# Fitting an antibody Fv to an acidic face of ribosomal protein L7Ae

The site on archaeal 50S ribosomal protein L7Ae mixes acidic helical side chains with small nonpolar ones, and loops border it. Carboxylates are costly to strip of water, while alanines and valines offer little area to grip. An antibody has to cover this surface without paying too much for the charges it buries.

Target sequence: MAEISKEIVDKIYEAIEVAKATGRIKKGSNEVTKAIEKGMAKLVAIAKNVNPPEITMHIPLLSKEKDVLCVEVPSKEELGAAAGISVGTASIAIVEEGEAKNIVKEIIKKLKE

Starting Fv: VH: QVQLQESGPGLVKPSETLSLTCTVSGFNVGYYPLHWVRQAPGKGLEWLGVIKLKGITAYNTPFTSRLTISVDTSKNQFSLKLSSVTAADTAVYYCARQRAGYLLHWGQGTLVTVSS VL: EIVLTQSPDFQSVTPKEKVTITCRASQSVYSFLHWYQQKPDQSPKLLIKHATMLTSGIPSRFSGSGSGTDFTLTINSLEAEDAATYYCQQNYDGRGTFGQGTKLEIK

The predicted pose of the binder on its target:
């Protein structure tokens, strides 16, 4: 799992915020796992500062198996705030992009360069 | 580019209603929490309130009876109305957009003077 | 309601020195504490988000620490352009409360 630039992390939060407002997101390790397994996930984000780390350890490999981009962000607190949760979250999946479609496309393009 | 710009009359008479508009570009007002913050001359920042998704508002306690924050999605604007103003309401007024809990994008601010 | 108290209110500092500003919350805000810089006649500018995370484009001489009720903003080698007023802000309760500010001036 590669660390990504602060600029791309900011775009990931924007995509989550816009998808929350205009599309659909899933929150938490169990719901994210289900979304990946069902082929519904368009983008997956996990937090680096999760304790215990076992909560999210399976998600990167599962995402690779399902050909879904999985990105790691530094802070569960910041990830949760982007998703509208005041206590942080270990993981988020965008399942319906809504108005975030071009933002997600840009993230994918930047990470493949 | 995310941009916010405050507008409204620079002078308001005591006891009247202060009315400001924040015009935004680069985003839709309905998708983000939007804040008003003011700063009296020589003083610190004072948070006034927020309008959240679906029109949910929260106001700083001293202003709950006088303050209204609203959004107009068709014009991509949100606004502030502060009733029954006094000289103590003279300040620079800022609008700001929330990102992941913090205020990343701010307008330039507009001075409103309350004077006869 | 949550009150943020900054210390000091004012500090006169010499370039190249290390500067520390504190913010104390009246109750835990966890990591939902942010730091802003404001220069005269300018809008506030976000420096540190979620207590410790440097905002993109902010020089690395700025850092933040703390959680819960006690927070610190540090400038490790002050530059002349850092003369400004600094504010902490919390958003844990959805209200956006600011501290009273700390003014830094260059000697």
């Amino acid at each position: 799992m590669a660390e990504i630039s602060k600029e791309i992390v900011d775009k990931i939060y924007e995509a989550i915020e816009v998808a929350k407002a205009t599309g659909r997101i899933k929150k938490g390790s169990n719901e994210v796992t289900k979304a990946i397994e069902k082929g519904m996930a368009k983008l997956v984000a996990i937090a680096k500062n999760v304790n215990p780390p076992e909560i999210t350890m399976h998600i990167p490999l599962l995402s690779k198996e399902k050909d879904v981009l999985c990105v790691e962000v530094p802070s569960k607190e910041e990830l949760g705030a982007a998703a509208g949760i005041s206590v942080g979250t270990a993981s988020i999946a965008i399942v319906e992009e809504g108005e975030a479609k071009n933002i997600v496309k840009e993230i994918i393009k930047k990470l493949k360069e | 580019q995310v941009q916010l710009q405050e507008s409204g009359p620079g002078l308001v008479k005591p006891s009247e209603t202060l009315s400001l508009t924040c015009t935004v570009s680069g985003f839709n007002v309905g998708y983000y929490p939007l804040h008003w913050v003011r700063q009296a001359p020589g003083k610190g920042l004072e948070w006034l309130g927020v309008i959240k998704l679906k029109g949910i508002t929260a106001y700083n306690t001293p202003f709950t009876s006088r303050l209204t924050i609203s959004v107009d999605t068709s014009k991509n604007q949100f606004s502030l109305k502060l009733s029954s103003v006094t000289a103590a309401d003279t300040a620079v007024y800022y609008c700001a957009r929330q990102r992941a809990g913090y205020l990343l994008h701010w307008g330039q601010g507009t001075l409103v003077t309350v004077s006869s | 309601e949550i009150v943020l108290t900054q210390s000091p209110d004012f500090q006169s500092v010499t370039p190249k020195e290390k500067v520390t500003i504190t913010c104390r919350a009246s109750q835990s805000v966890y990591s939902f504490l942010h730091w802003y810089q404001q220069k005269p006649d300018q809008s506030p500018k976000l420096l540190i988000k979620h207590a410790t995370m440097l905002t993109s484009g902010i020089p690395s001489r700025f850092s933040g620490s703390g959680s819960g009720t006690d927070f610190t903003l540090t400038i490790n080698s002050l530059e002349a352009e850092d003369a400004a007023t600094y504010y902490c802000q919390q958003n844990y309760d959805g209200r956006g409360t600011f501290g009273q500010g700390t003014k830094l001036e260059i000697k």

All structures and effects here come from comparing predicted complexes, and none is measured. Heavy-chain and light-chain residues carry the prefixes H: and L:, and target residues carry none. Numbering is sequential along each chain and follows no antibody scheme. Each step mutates the working design, the best variant so far, and is judged against it.

## Step 1: H:R99->N

H:R99->N, in CDR-H3, is predicted to be harmful. The arginine forms salt bridges with D10, E14 and E17 and rests against E14. Asparagine is shorter and neutral, so it probably cannot serve this acidic cluster, though the variant's placement is too uncertain to assign contacts. Arginine stays.

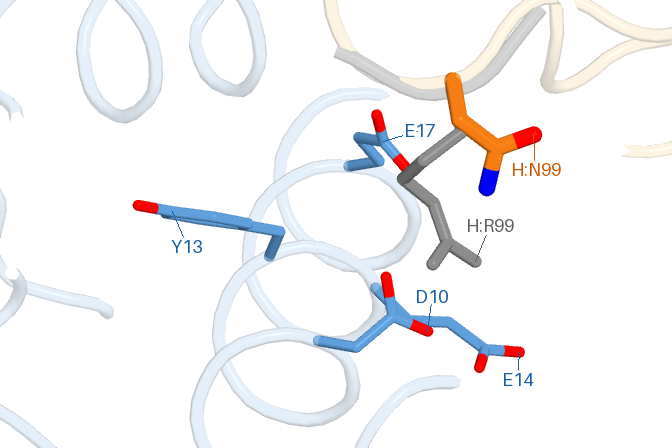
H:R99->N overlaid on the earlier pose, with the old side chain gray, the new one orange, and target D10, Y13, E14 and E17 blue. Dashes in these pictures mark polar contacts in a single prediction; the text goes by what most predictions agree on, which may be fewer bonds.

## Step 2: H:R99->F

Computed binding also goes down with H:R99->F, and the mutation is dropped. Again the complex cannot be modelled reliably. Phenylalanine offers bulk but no charge to pair with D10, E14 and E17, which suggests that size alone does not replace arginine.

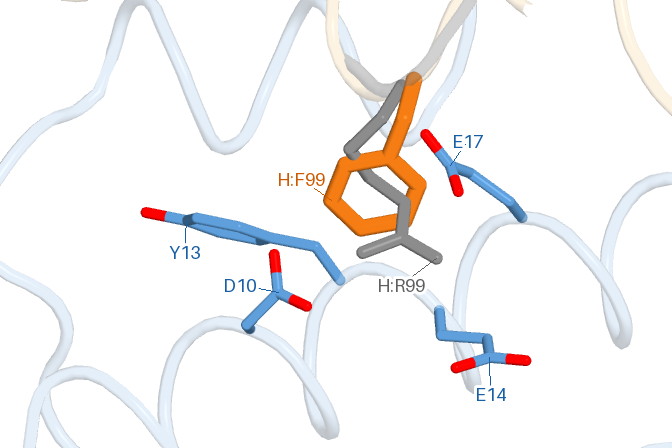
H:R99->F overlaid on the earlier pose, beside target D10, Y13, E14 and E17.

## Step 3: H:Y32->F

H:Y32->F, in CDR-H1, brings a large predicted gain and enters the working design. Tyrosine lies against E17 alone, whereas phenylalanine reaches E14, E17 and V18. Nearby, H:R97 gains a salt bridge with E14, H:R99 meets Y13, and H:A100 meets A81. Without a hydroxyl to bury, the ring plausibly settles closer to the valine and the glutamates' nonpolar stems.

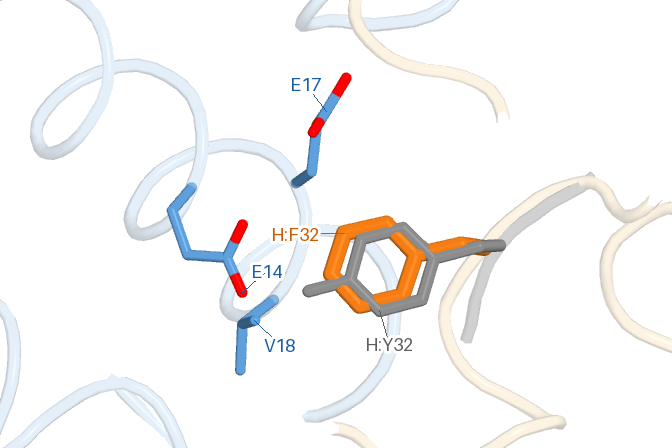
H:Y32->F with target E14, E17 and V18.

## Step 4: H:Y102->E

In CDR-H3, H:Y102->E is predicted to be harmless but no improvement, so it is not kept. Tyrosine leans on E78 and hydrogen-bonds to it, while glutamate puts a like charge there. H:F32 and H:R97 lose E14, H:R99 loses Y13, and L:H50 picks up E77. These mostly unfavorable changes do not explain the even result.

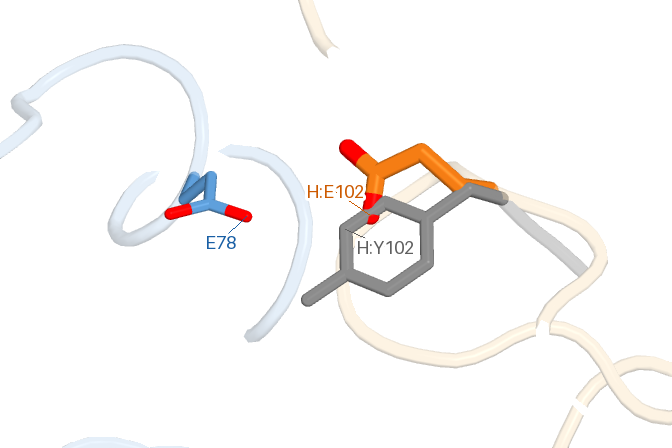
H:Y102->E beside target E78.

## Step 5: H:L53->P

Computed binding holds about level with H:L53->P, in CDR-H2, and leucine remains. Either side chain sits against A21. Elsewhere, H:A100 trades A81 for E78 and L:H50 reaches E77, while the H:R97 bridge to E14 and the L:M53 contact with P74 disappear. The shifts may simply cancel.

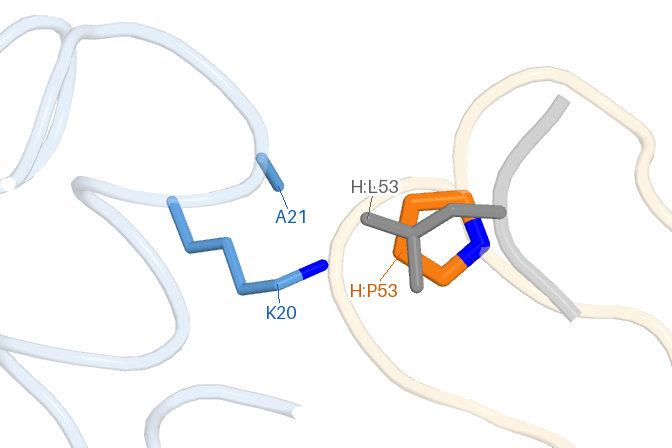
H:L53->P near target K20 and A21.

## Step 6: L:F32->N

With L:F32->N, in CDR-L1, the Fv is predicted to bind more tightly, and the mutation is carried forward. Phenylalanine covers S86 and V87, whereas asparagine only grazes S86. However, L:Y92 now rests on S86 and hydrogen-bonds to it through its own backbone, and L:H50 meets E77. Removing the ring may let CDR-L3 approach this target loop.

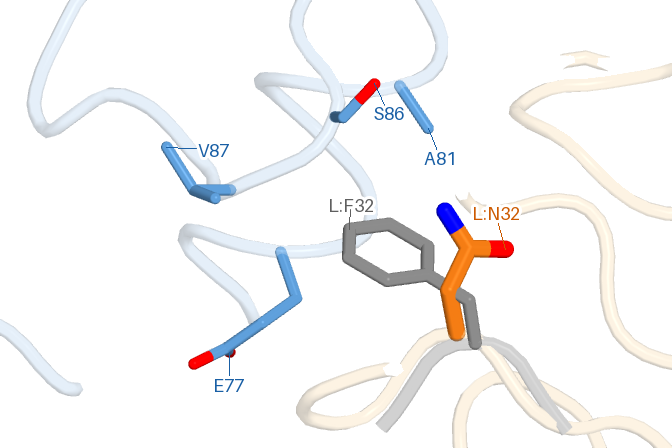
L:F32->N with target E77, A81, S86 and V87.

## Step 7: H:F32->G

H:F32->G causes a large predicted loss, so phenylalanine stays. The ring's packing against E14, E17 and V18 gives way to no lasting contact. H:Y31 also loses A21, H:R99 its bridge to E14, and H:A100 its contact with A81. Glycine probably leaves a gap and loosens the loop.

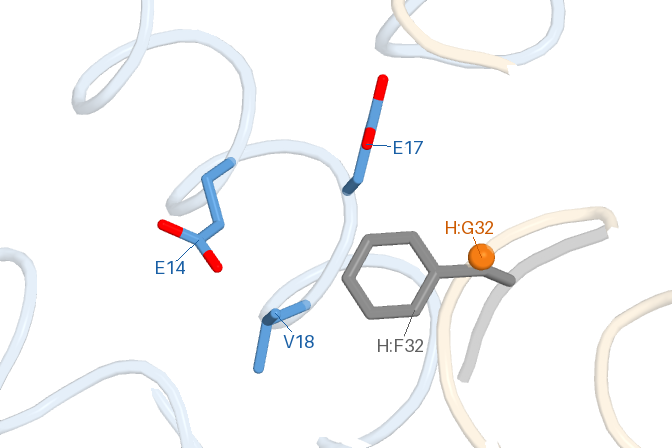
H:F32->G facing target E14, E17 and V18.

## Step 8: H:Y102->E

Repeated with L:N32 in place, H:Y102->E leaves computed binding about the same and is set aside. A like charge again replaces the hydrogen bond and packing at E78. H:F32 loses its contact with E14, and H:R97 and H:R99 lose their bridges to it. New contacts, from H:L53 to K20 and from H:R99 to the D10 backbone, may compensate.

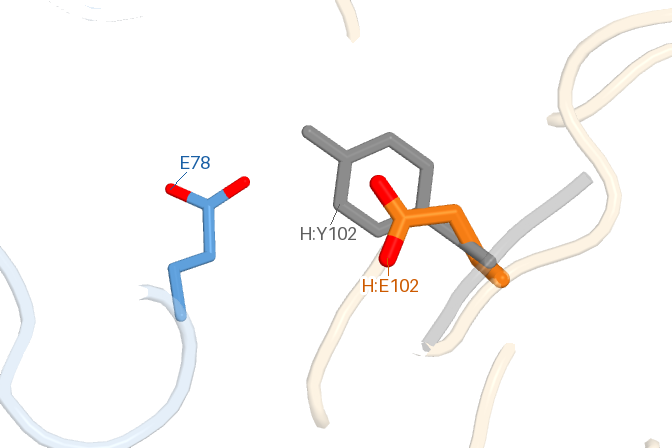
H:Y102->E next to target E78.

## Step 9: H:R99->Q

The H:R99->Q variant is predicted to bind much more weakly and is discarded. Arginine bridges to D10, E14 and E17 and lies along Y13, E14 and E17, all of which glutamine merely brushes. H:A100 gains Y13 but loses A81 and A82. Taken with asparagine and phenylalanine, this points to a need for positive charge with a long reach.

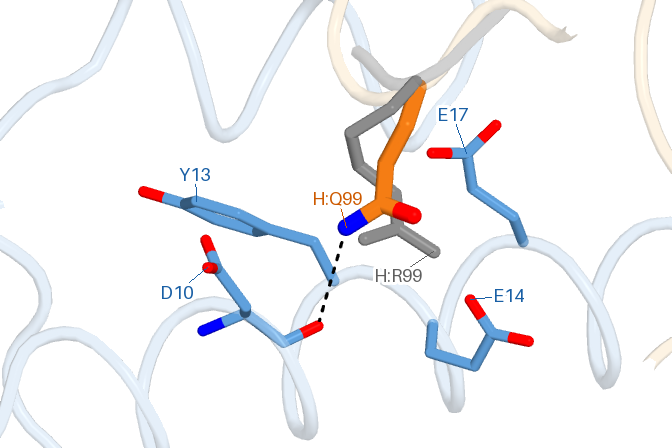
H:R99->Q among target D10, Y13, E14 and E17.

## Step 10: H:F32->Y

Computed binding goes down sharply with the reversion H:F32->Y, and phenylalanine is retained. Tyrosine keeps E17 but gives up E14 and V18. H:R97 and H:R99 lose their bridges to E14, and H:A100 leaves A81. Since glycine also fares badly, the spot appears to need nonpolar bulk without a polar tip.

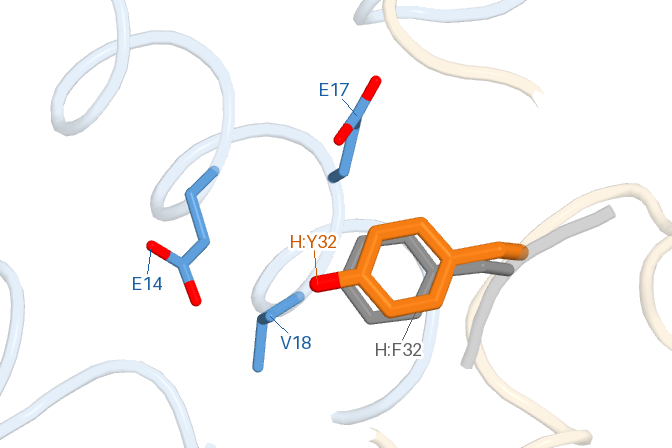
H:F32->Y against target E14, E17 and V18.

## Step 11: H:L53->P

On a working design that now includes L:N32, H:L53->P is predicted to be helpful and is adopted. Proline touches A21 as leucine does. H:R99 gains a hydrogen bond to the D10 backbone, although it and H:R97 lose their E14 bridges and H:A100 loses A81. The contacts do not clearly explain the gain. Given the level result in step 5, any benefit from a stiffer loop seems to depend on the rest of the Fv.

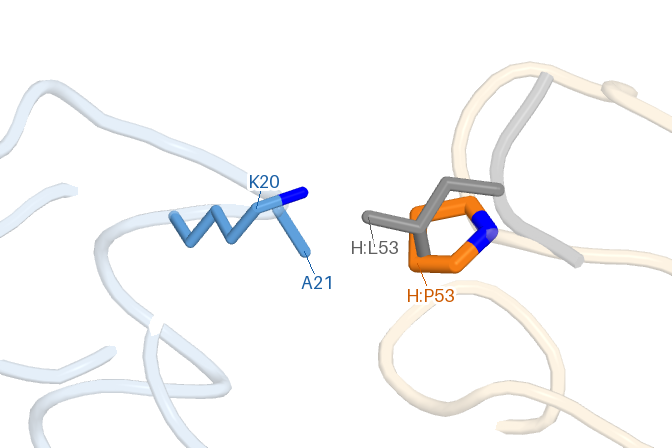
H:L53->P beside target K20 and A21.

## Step 12: H:Y31->F

H:Y31->F, in CDR-H1, makes little predicted difference, so tyrosine stays. Both rings contact V18, T22 and E99, and only tyrosine also reaches A21. The ring seems to do most of the work, with the hydroxyl mattering far less than at the neighboring position.

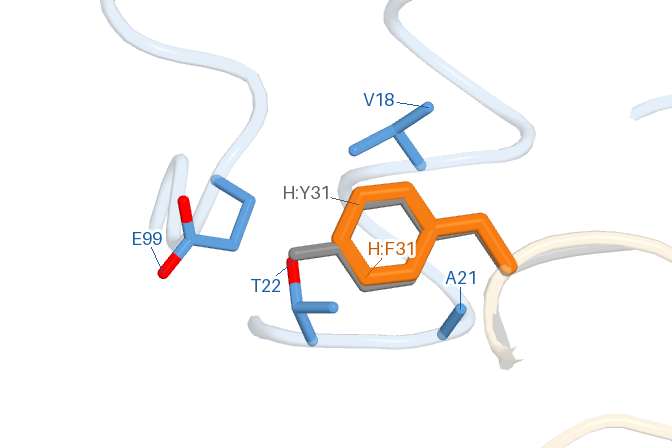
H:Y31->F with target V18, A21, T22 and E99.

## Step 13: L:N32->S

Neither a predicted gain nor a loss follows from L:N32->S, and asparagine remains. In the current working design it hydrogen-bonds to the S86 backbone, while serine only skims that residue. The bond apparently adds little, consistent with the benefit in step 6 coming from a smaller side chain.

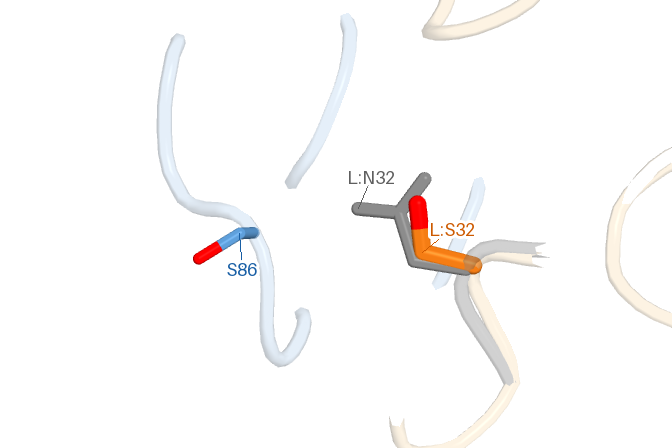
L:N32->S near target S86.

## Step 14: L:K49->I

The framework mutation L:K49->I is predicted to be very harmful and is rejected. Lysine lies against E78 and forms a salt bridge with it, whereas isoleucine hardly reaches it. H:R99 regains its E14 bridge but loses its D10 hydrogen bond and its packing against E14 and E17, and H:A100 gains A81 and A82. The likeliest cause is that E78 loses its countercharge, though the CDR-H3 shifts may contribute.

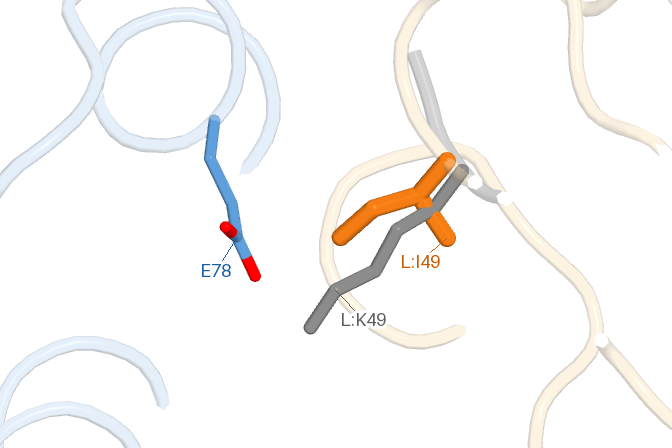
L:K49->I opposite target E78.

## Step 15: L:M53->E

L:M53->E, in CDR-L2, gives a predicted loss, so methionine is kept. Methionine rests against S75 and E78. Glutamate hydrogen-bonds to S75 but brings its charge close to E78, which H:A100 now also touches. Repulsion and lost packing probably outweigh the new bond.

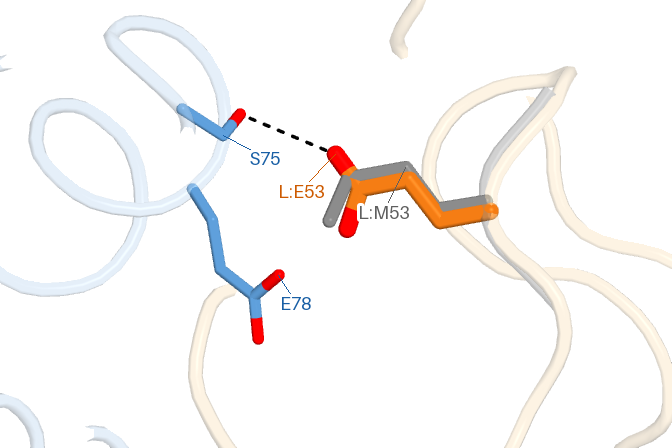
L:M53->E with target S75 and E78.

## H:Y32->F + H:L53->P + L:F32->N

The best design overall combines the mutations from steps 3, 6 and 11. It is predicted to bind much more tightly than the starting Fv, and its interface is modelled with confidence.

Final Fv: VH: QVQLQESGPGLVKPSETLSLTCTVSGFNVGYFPLHWVRQAPGKGLEWLGVIKPKGITAYNTPFTSRLTISVDTSKNQFSLKLSSVTAADTAVYYCARQRAGYLLHWGQGTLVTVSS VL: EIVLTQSPDFQSVTPKEKVTITCRASQSVYSNLHWYQQKPDQSPKLLIKHATMLTSGIPSRFSGSGSGTDFTLTINSLEAEDAATYYCQQNYDGRGTFGQGTKLEIK

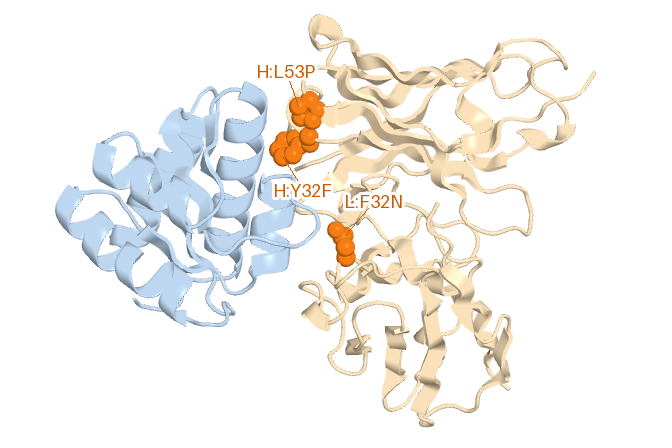
The whole final complex, with the target pale blue, the Fv pale orange, and the side chains of H:F32, H:P53 and L:N32 as orange spheres.

## What this target wants from a binder

The predictions favor long, positively charged side chains at the acidic patches: H:R99 beside D10, E14 and E17, and the framework residue L:K49 at E78. They also strongly favor phenylalanine at H:32, where a plain nonpolar ring lies against E17 and V18.

Around these anchors, they favor a small polar residue at L:32, either asparagine or serine, which seems to leave room for L:Y92 at the S86 loop. Proline at H:53 is preferred, although its advantage appears only with L:N32 present. Tyrosine and phenylalanine serve about equally at H:31, and H:102 tolerates glutamate despite the loss of a hydrogen bond.

The predictions argue against neutral replacements for H:R99 or L:K49, tyrosine or glycine at H:32, a bulky ring at L:32, and a negative charge at L:53.